Engineer: The target is a UBP-type domain-containing protein: MTGSGCTHLDQTRDVAPSGDGCVECLEAGGRWVHLRVCMTCGHVGCCDSSPGKHATAHFRAQDHPLVQSYEPGEDWWWCYLDEAVLKVAGKPTLTYR

The starting design is an 86-residue minibinder: QLNKDLKKGFKLFKKYLKSNGISLSKDEQAQNFWYFLKMIHIYSSNFDFSKLSKKEKDFFKKISKEDQEEFLKFFLKNPKLKEIFQ

Computed backbone of the complex, before any changes:
């Protein structure tokens, strides 16, 4: 199958992560399991194993389909629209530690 | 080429989740695929599991030995995947 590459990579920017935790969880006093950083705007949100699922909520609200894992030592990307795991050359590994 | 190999590996991994009765949300399937890839890489090279987190080790054990060995064969046939962990 051709087309396995994500066509949404042109939406990515050189982002500055919003902080060292999920924005919405920090405001509400909630907890997260894993963090994701939006590669369009830098929003840091919690993963779908977390009660708030704020990274997915951000994707649905802003139409920013690409996140990078924000967990230490991980640089894989996830595309919500293509449901694909990617490595993207030339982009920094982002982490809060 | 690397992302084509990742797509093929992820398809196999999703099959293993189903056959081993593991239910995960889509983005957590990606997270656990990464744990599984890392474990297979270590198994294929030097067996130094001391550098893995408890979560990484615990997930790997949920996948049957048969499925682990099938993925190992896939991993070894696709050498660009080794470059992820260099």
């Amino acid at each position: 199958m051709t087309g396995s590459g994500c066509t949404h990579l042109d939406q990515t920017r050189d982002v500055a992560p919003s902080g060292d935790g999920c924005v919405e969880c920090l405001e509400a006093g909630g907890r997260w399991v894993h963090l994701r950083v939006c590669m369009t705007c830098g929003h840091v949100g919690c993963c779908d194993s977390s009660p708030g699922k704020h990274a997915t909520a951000h994707f649905r609200a802003q139409d920013h389909p690409l996140v990078q894992s924000y967990e230490p030592g991980e640089d894989w990307w996830w595309c919500y629209l293509d449901e694909a795991v990617l490595k993207v050359a030339g982009k920094p590994t982002l982490t809060y530690r | 080429q690397l992302n084509k190999d990742l797509k093929k590996g992820f398809k196999l991994f999703k099959k293993y989740l189903k056959s081993n009765g593991i239910s995960l949300s889509k983005d957590e399937q990606a997270q656990n695929f990464w744990y599984f890839l890392k474990m297979i890489h270590i198994y294929s090279s030097n067996f130094d599991f001391s550098k893995l987190s408890k979560k990484e080790k615990d997930f790997f054990k949920k996948i049957s030995k048969e499925d682990q060995e099938e993925f190992l064969k896939f991993f070894l046939k696709n050498p660009k995947l080794k470059e992820i962990f260099q």

Where do they meet?

Analyst: Every structure and binding effect here is a computer prediction, not a measurement. The binder's first two helices cover a hydrophobic stretch of the target formed by Trp76, Trp78, Val85 and Leu86. Around it lie the target's polar His34, Arg36, Asp48, Ser49, Glu74, Glu83 and Lys87.

Engineer: What does K26L do to the starting design?

Analyst: Binder Lys26, in helix 2, rests against target Trp78 and forms a salt bridge with target Glu83. The change is predicted to be harmless, with no real gain. Leucine touches both residues without the charge, which suggests the salt bridge is dispensable. The starting design remains the current lead.

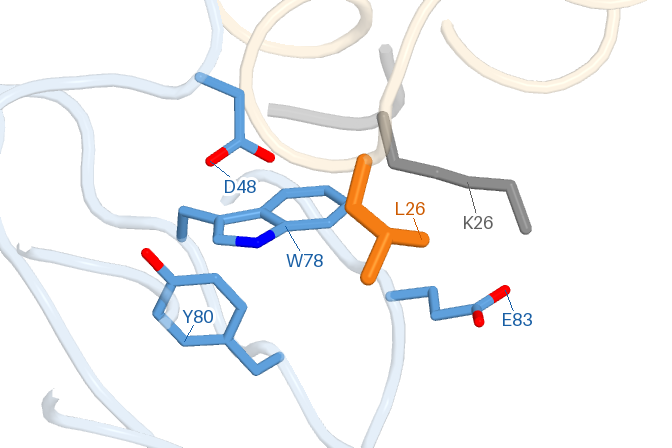
K26L near target Trp78 and Glu83, with the old side chain gray, the new one orange and target residues blue. These views use one predicted model apiece and draw its polar contacts as dashes; the text follows the consensus of the predictions, so the two can differ.

Engineer: And A30L, a turn along that helix?

Analyst: Binder Ala30 sits against target Trp76 and Trp78. Predicted affinity decreases sharply, and the mutant has no reliable placement on the target. Leucine probably needs more room than the two rings leave.

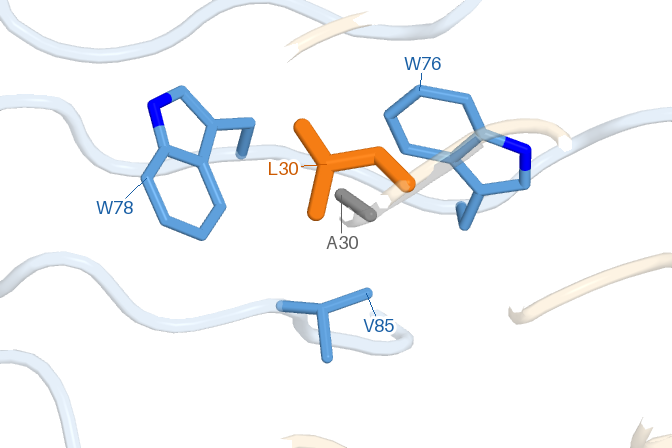
A30L with target Trp76, Trp78 and Val85.

Engineer: What about L2V, L6V and F10Q together in helix 1?

Analyst: Leu2 touches target Lys87, Leu6 touches target Leu86 and Lys87, and Phe10 covers target Trp78 and Val85. The modelled interaction gets much weaker. Val2 loses steady contact, Val6 shifts to target Val85, and Gln10 leaves the tryptophan and hydrogen-bonds to the backbone of target Glu83 and Val85. Those bonds seem a poor trade for hydrophobic coverage, though no single change can be blamed.

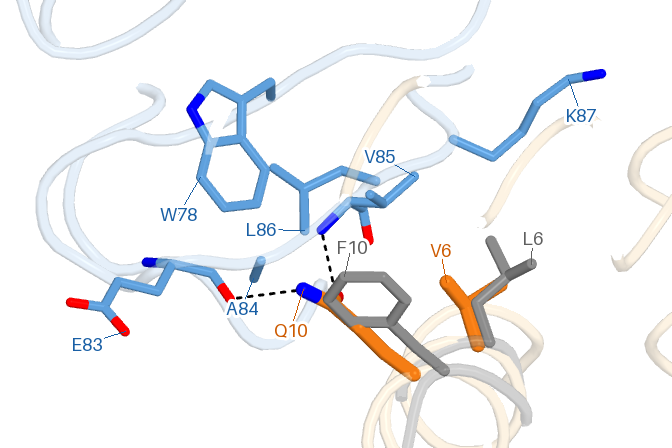
F10Q and L6V with target Trp78, Val85, Leu86 and Lys87.

Engineer: How does L6E fare with Q31N and W34F?

Analyst: Leu6 lies on target Leu86 and Lys87. Gln31 contacts target His34 and Trp76 and hydrogen-bonds to Arg36 and Glu74, while binder Trp34 spans target Trp76, Val85 and Lys87. This mutant is predicted to bind far more weakly, with no dependable pose. A charge on a hydrophobic face, a shorter amide and a smaller ring could each contribute.

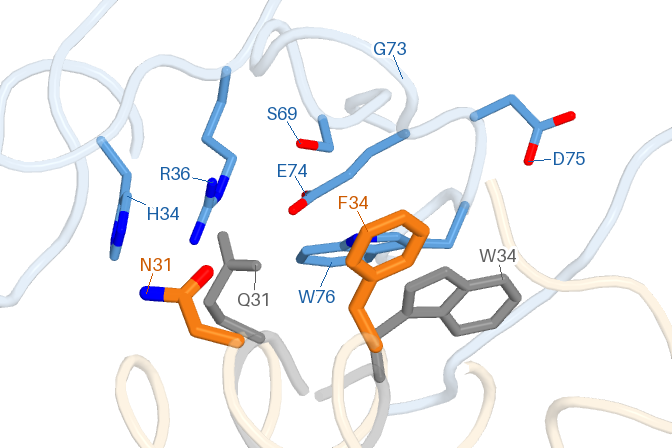
Q31N and W34F, overlaid on the earlier pose, with target His34, Arg36, Glu74 and Trp76.

Engineer: What happens with D27E?

Analyst: Binder Asp27, in helix 2, forms a salt bridge with target Arg36, touches Trp78 and hydrogen-bonds to the backbone of Asp48, close to that residue's like charge. Predicted affinity increases, making this the current lead. Glutamate keeps both bonds and reaches target Cys47 and Tyr80. Binder Ser25 gains a hydrogen bond to target Asp48, while binder Glu28 loses its own bridge to Arg36. The extra methylene probably lets the acid sit more comfortably.

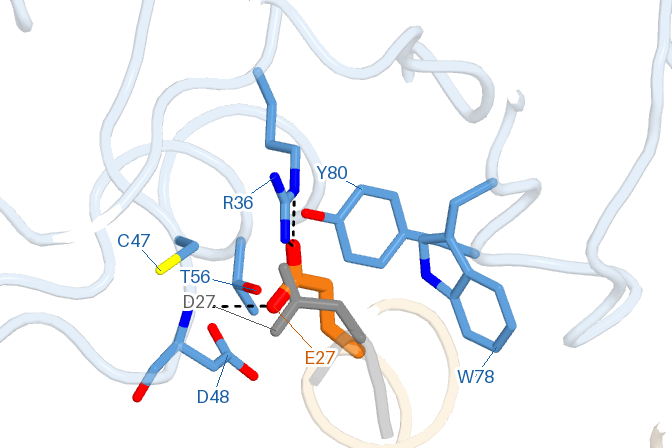
D27E with target Arg36, Cys47, Asp48 and Tyr80.

Engineer: With Glu27 in place, what about A30M?

Analyst: Ala30 faces the target's Trp76 and Trp78. Methionine is predicted to impair binding severely. It touches both rings and adds target Val85, but binder Phe33 loses its hold on that valine. Even a flexible chain seems to crowd this spot, so extra contacts need not mean a better fit.

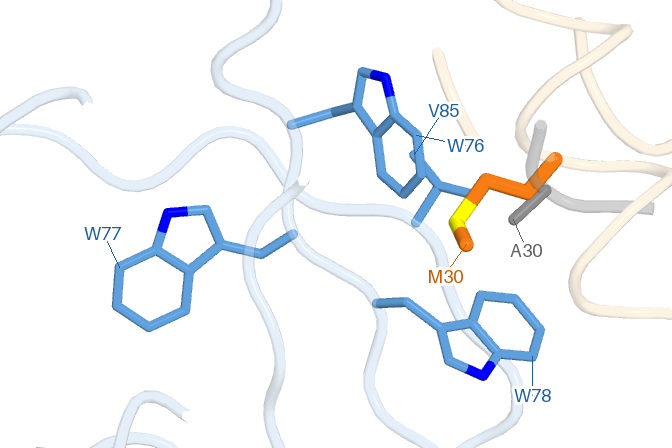
A30M with target Trp76, Trp78 and Val85.

Engineer: Take S25V, E27K and E28Q together.

Analyst: Ser25, in the loop before helix 2, hydrogen-bonds to target Asp48. Glu27 pairs with target Arg36, and Glu28 touches target Asp48 and hydrogen-bonds to Ser49. The combination is predicted to be very harmful, and its position on the target is uncertain. Reversing the charge beside the arginine is a plausible cause, as is losing the serine hydroxyl.

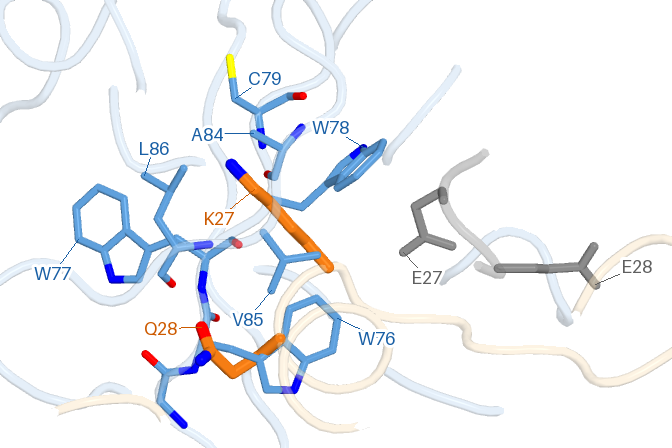
E27K and E28Q, overlaid on the earlier pose, with target Trp76, Trp78 and Val85.

Engineer: What comes of K4F, K26P and Y35S?

Analyst: Lys4 has no steady target contact, Lys26 touches target Trp78 and pairs with Glu83, and Tyr35 hydrogen-bonds to target His34. The mutant is predicted to bind more tightly and becomes the current lead. Pro26 keeps both neighbours without the salt bridge, Phe4 and Ser35 make no lasting contact, and Glu27 now touches target Trp78. Proline often suits the start of a helix and may steady this one, but the credit belongs to the group.

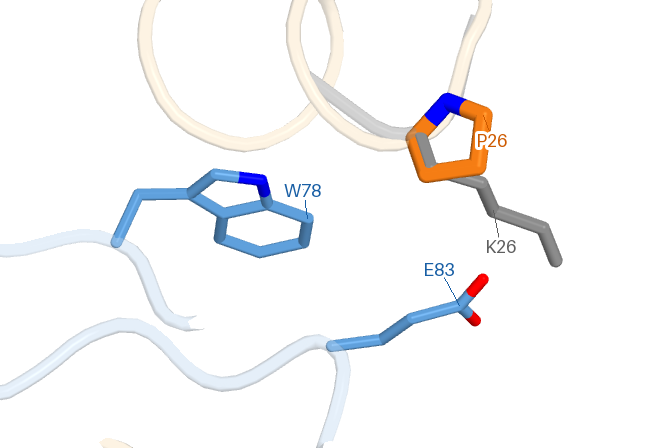
K26P with target Trp78 and Glu83.

Engineer: How about L6T, E28N and I84E?

Analyst: Leu6 rests on target Leu86, Glu28 meets target Asp48 and Ser49, and Ile84 in helix 5 grazes target Lys87. Predicted affinity decreases steeply. Asn28 keeps the hydrogen bond to Ser49, Thr6 bonds to the backbone of target Val85, and Glu84 has no stable contact. Binder Asn3 also lets go of target Leu86 and Lys87, so helix 1 may have lost its seating.

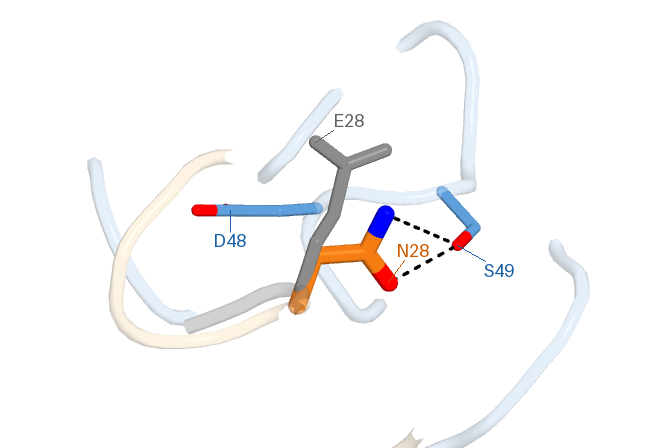
E28N with target Asp48 and Ser49.

Engineer: And E28Q alone?

Analyst: Glu28 lies against target Asp48 and Ser49, hydrogen-bonding to the serine. The modelled interaction is essentially unchanged, so the current lead keeps Glu28. Glutamine touches only Asp48, suggesting that neither the charge nor that bond matters much.

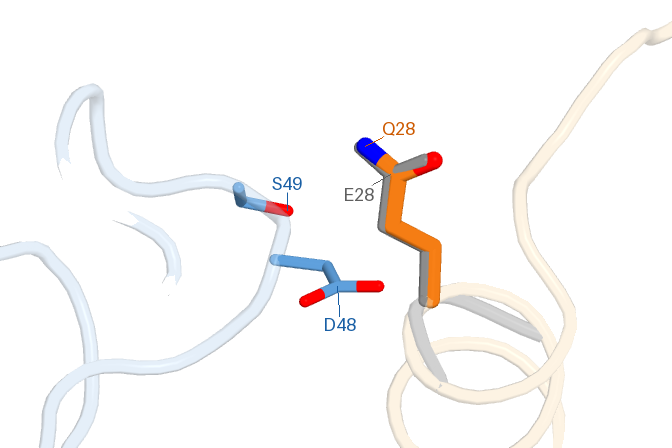
E28Q with target Asp48 and Ser49.

Engineer: What do F10K, E28M and W34F do?

Analyst: Phe10 covers target Trp78 and Val85, Glu28 borders target Asp48 and Ser49, and Trp34 now lies on target Glu74 and Trp76. Together they are predicted to impair binding greatly, leaving no trustworthy pose. Lysine on the hydrophobic patch is one suspect, though W34F has now appeared in two heavy losses.

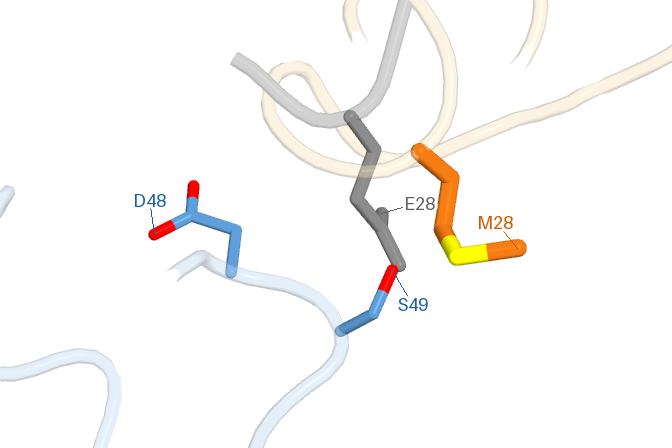
E28M, overlaid on the earlier pose, with target Asp48 and Ser49.

Engineer: What about F33H?

Analyst: Binder Phe33, in helix 2, leans on target Val85. Histidine is predicted to be very harmful. It makes no steady target contact, and binder Gln31 loses a hydrogen bond to target His34. A smaller, more polar ring probably covers the valine poorly and may unsettle the helix.

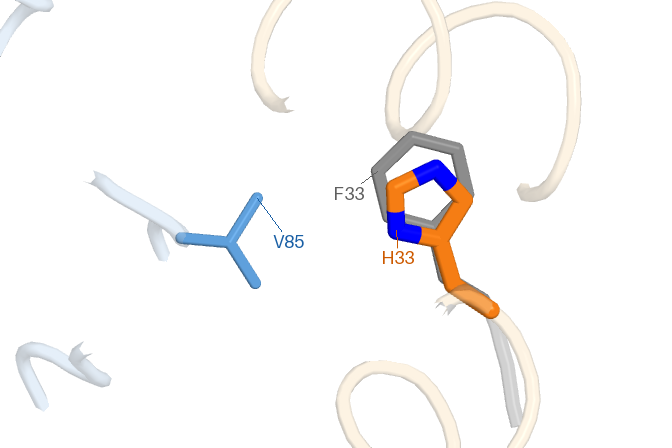
F33H with target Val85.

Engineer: And E27K by itself?

Analyst: Glu27 bridges to target Arg36 amid Cys47, Asp48, Trp78 and Tyr80. The modelled interaction gets far weaker, and no convincing complex emerges. Lysine presumably turns attraction to the arginine into repulsion, which alone could explain the earlier triple mutant containing it.

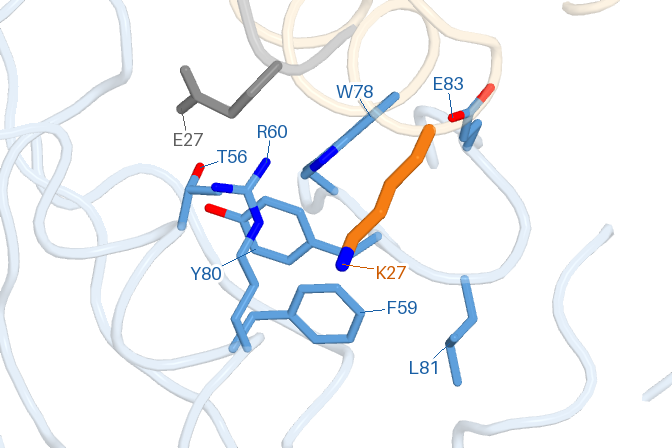
E27K, overlaid on the earlier pose, with target Trp78, Tyr80 and Glu83.

Engineer: How do N3Y, S25R and F33M fare?

Analyst: Asn3 touches target Leu86 and hydrogen-bonds to the Lys87 backbone, Ser25 bonds to target Asp48, and Phe33 contacts target Val85. Predicted affinity decreases greatly, and the binding pose is unresolved. Two small polar residues turn bulky while an aromatic ring disappears, and any of these might disturb the fit.

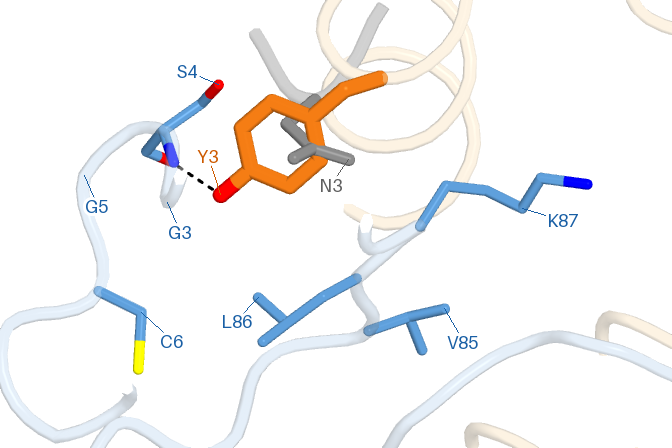
N3Y with target Ser4, Leu86 and Lys87.

Engineer: What does E27R do?

Analyst: Glu27 pairs with target Arg36 but also sits near the negative Asp48. With arginine, the binder is predicted to bind much more weakly, again without a reliable pose. Both basic replacements suggest that complementing Arg36 matters more than complementing Asp48.

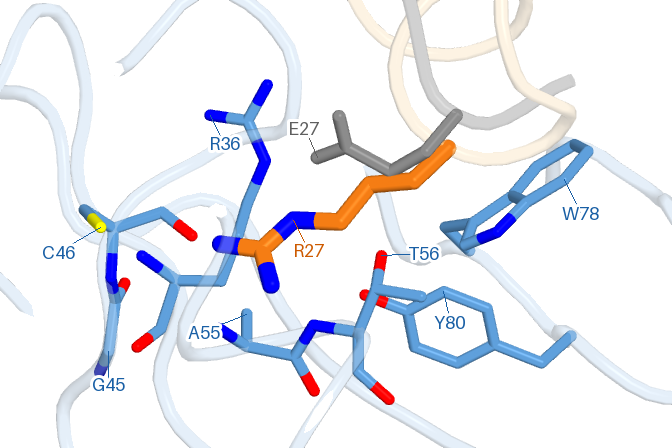
E27R, overlaid on the earlier pose, with target Arg36, Trp78 and Tyr80.

Engineer: Consider L2Q, P26L and E28L.

Analyst: Leu2 touches target Lys87, Pro26 meets target Trp78 and Glu83, and Glu28 meets target Asp48 and Ser49. This set is predicted to impair binding. Both leucines keep those neighbours, but Gln2 loses steady contact and the hydrogen bond to Ser49 goes. Binder Ala30 also leaves target Trp76, and Gln31 stops packing against target His34, hinting that helix 2 shifts.

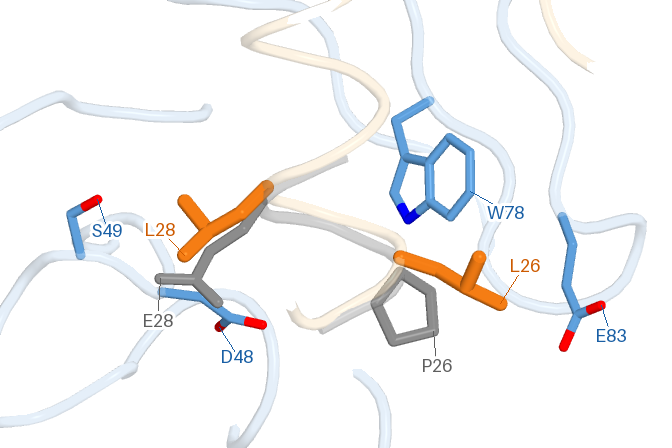
E28L and P26L with target Asp48, Ser49, Trp78 and Glu83.

Engineer: What about Q1S, W34Y and F47E?

Analyst: Gln1 and Phe47 sit in loops without steady target contacts, while Trp34 lies on target Glu74 and Trp76. The modelled interaction gets stronger, and this mutant becomes the current lead. Tyr34 keeps both neighbours, Ser1 brushes target Gly3, and Glu47 makes no steady contact. In helix 5, binder Ile84 reaches target Trp76, and binder Glu83 gains a backbone hydrogen bond with target Lys87. The smaller ring may let that helix approach, but its effect is not isolated.

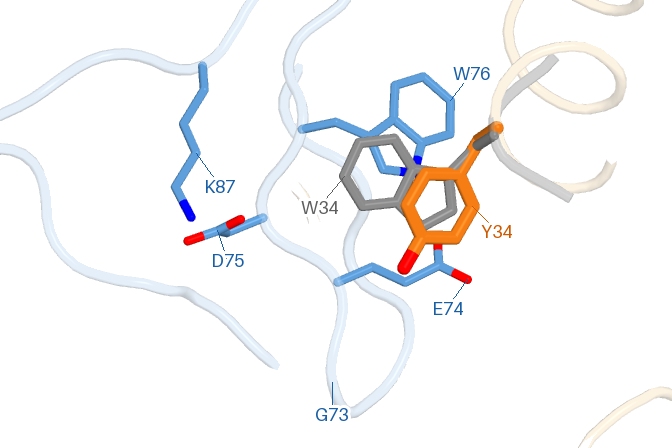
W34Y with target Glu74, Trp76 and Lys87.

Engineer: How do L2A, S25I and A30R turn out?

Analyst: Leu2 contacts target Lys87, Ser25 bonds to target Asp48, and Ala30 nestles against target Trp76 and Trp78. They are predicted to be very harmful, with no well-defined complex. Arginine at 30 fits the pattern of crowding, although the other changes may add to the loss.

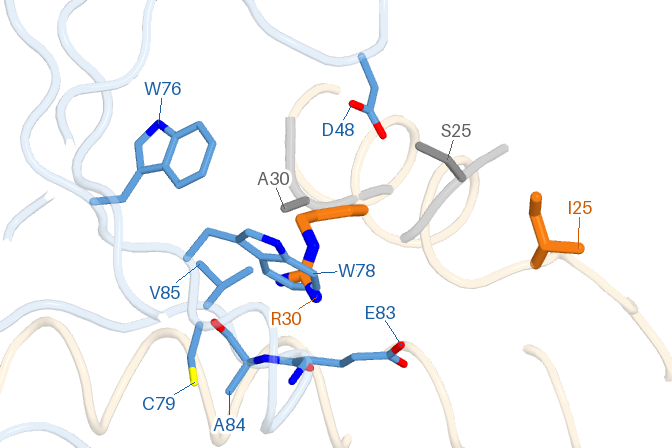
A30R and S25I, overlaid on the earlier pose, with target Asp48, Trp76 and Trp78.

Engineer: And N3H, F10S and Q86L?

Analyst: Asn3 touches target Ser4 and Leu86 and bonds to the Lys87 backbone. Phe10 covers target Trp78 and Val85, and binder Gln86 skims target Asp75 and Lys87. Predicted affinity decreases markedly. His3 contacts target Gly5, Cys6, Ala84 and Leu86 and hydrogen-bonds to Asp82, while the new leucine only grazes Lys87. Ser10 has no steady contact, and binder Leu6 leaves target Leu86. Lost hydrophobic packing probably outweighs the histidine's gains.

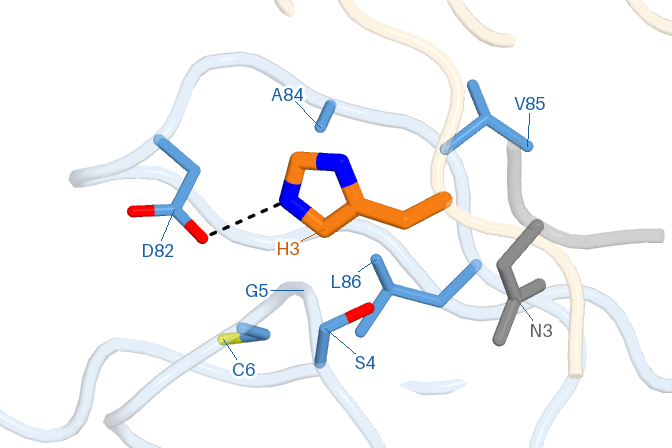
N3H with target Gly5, Cys6, Asp82 and Leu86.

Engineer: Which design is best overall?

Analyst: The one carrying Q1S, K4F, K26P, D27E, W34Y, Y35S and F47E. It is predicted to bind far more tightly than the start, with a confidently modelled interface: SLNFDLKKGFKLFKKYLKSNGISLSPEEQAQNFYSFLKMIHIYSSNEDFSKLSKKEKDFFKKISKEDQEEFLKFFLKNPKLKEIFQ

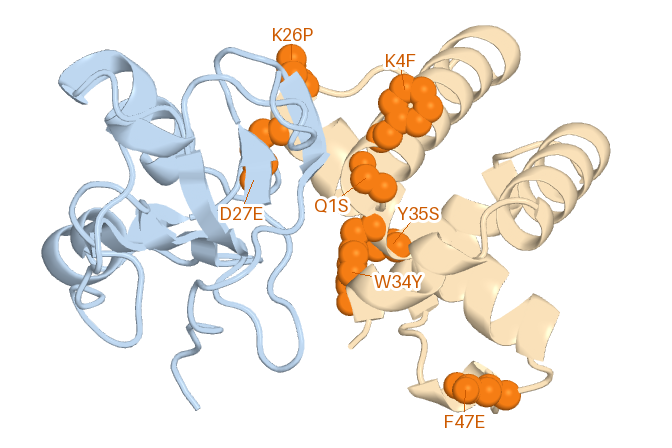
The final complex, with the target pale blue, the binder pale orange and side chains differing from the start as orange spheres.

Engineer: So what does this target want from a binder?

Analyst: The predictions most clearly favor glutamate at binder position 27 facing target Arg36, a small alanine at 30 against target Trp76 and Trp78, and phenylalanine at 33 on target Val85.

With less certainty, since the evidence comes from combined changes, they favor hydrophobic Leu2, Leu6 and Phe10 along the target's Trp78 and Val85 to Lys87, with Asn3 bonding to its backbone. The same goes for Ser25 beside target Asp48, Pro26 starting helix 2, Gln31 bonding to target His34 and Arg36, and Tyr34 on target Trp76. Positions 26 and 28 each tolerate losing their charge.

The predictions argue against a positive charge at 27, bulk at 30, histidine at 33 and, more tentatively, polar replacements on the hydrophobic face of helix 1.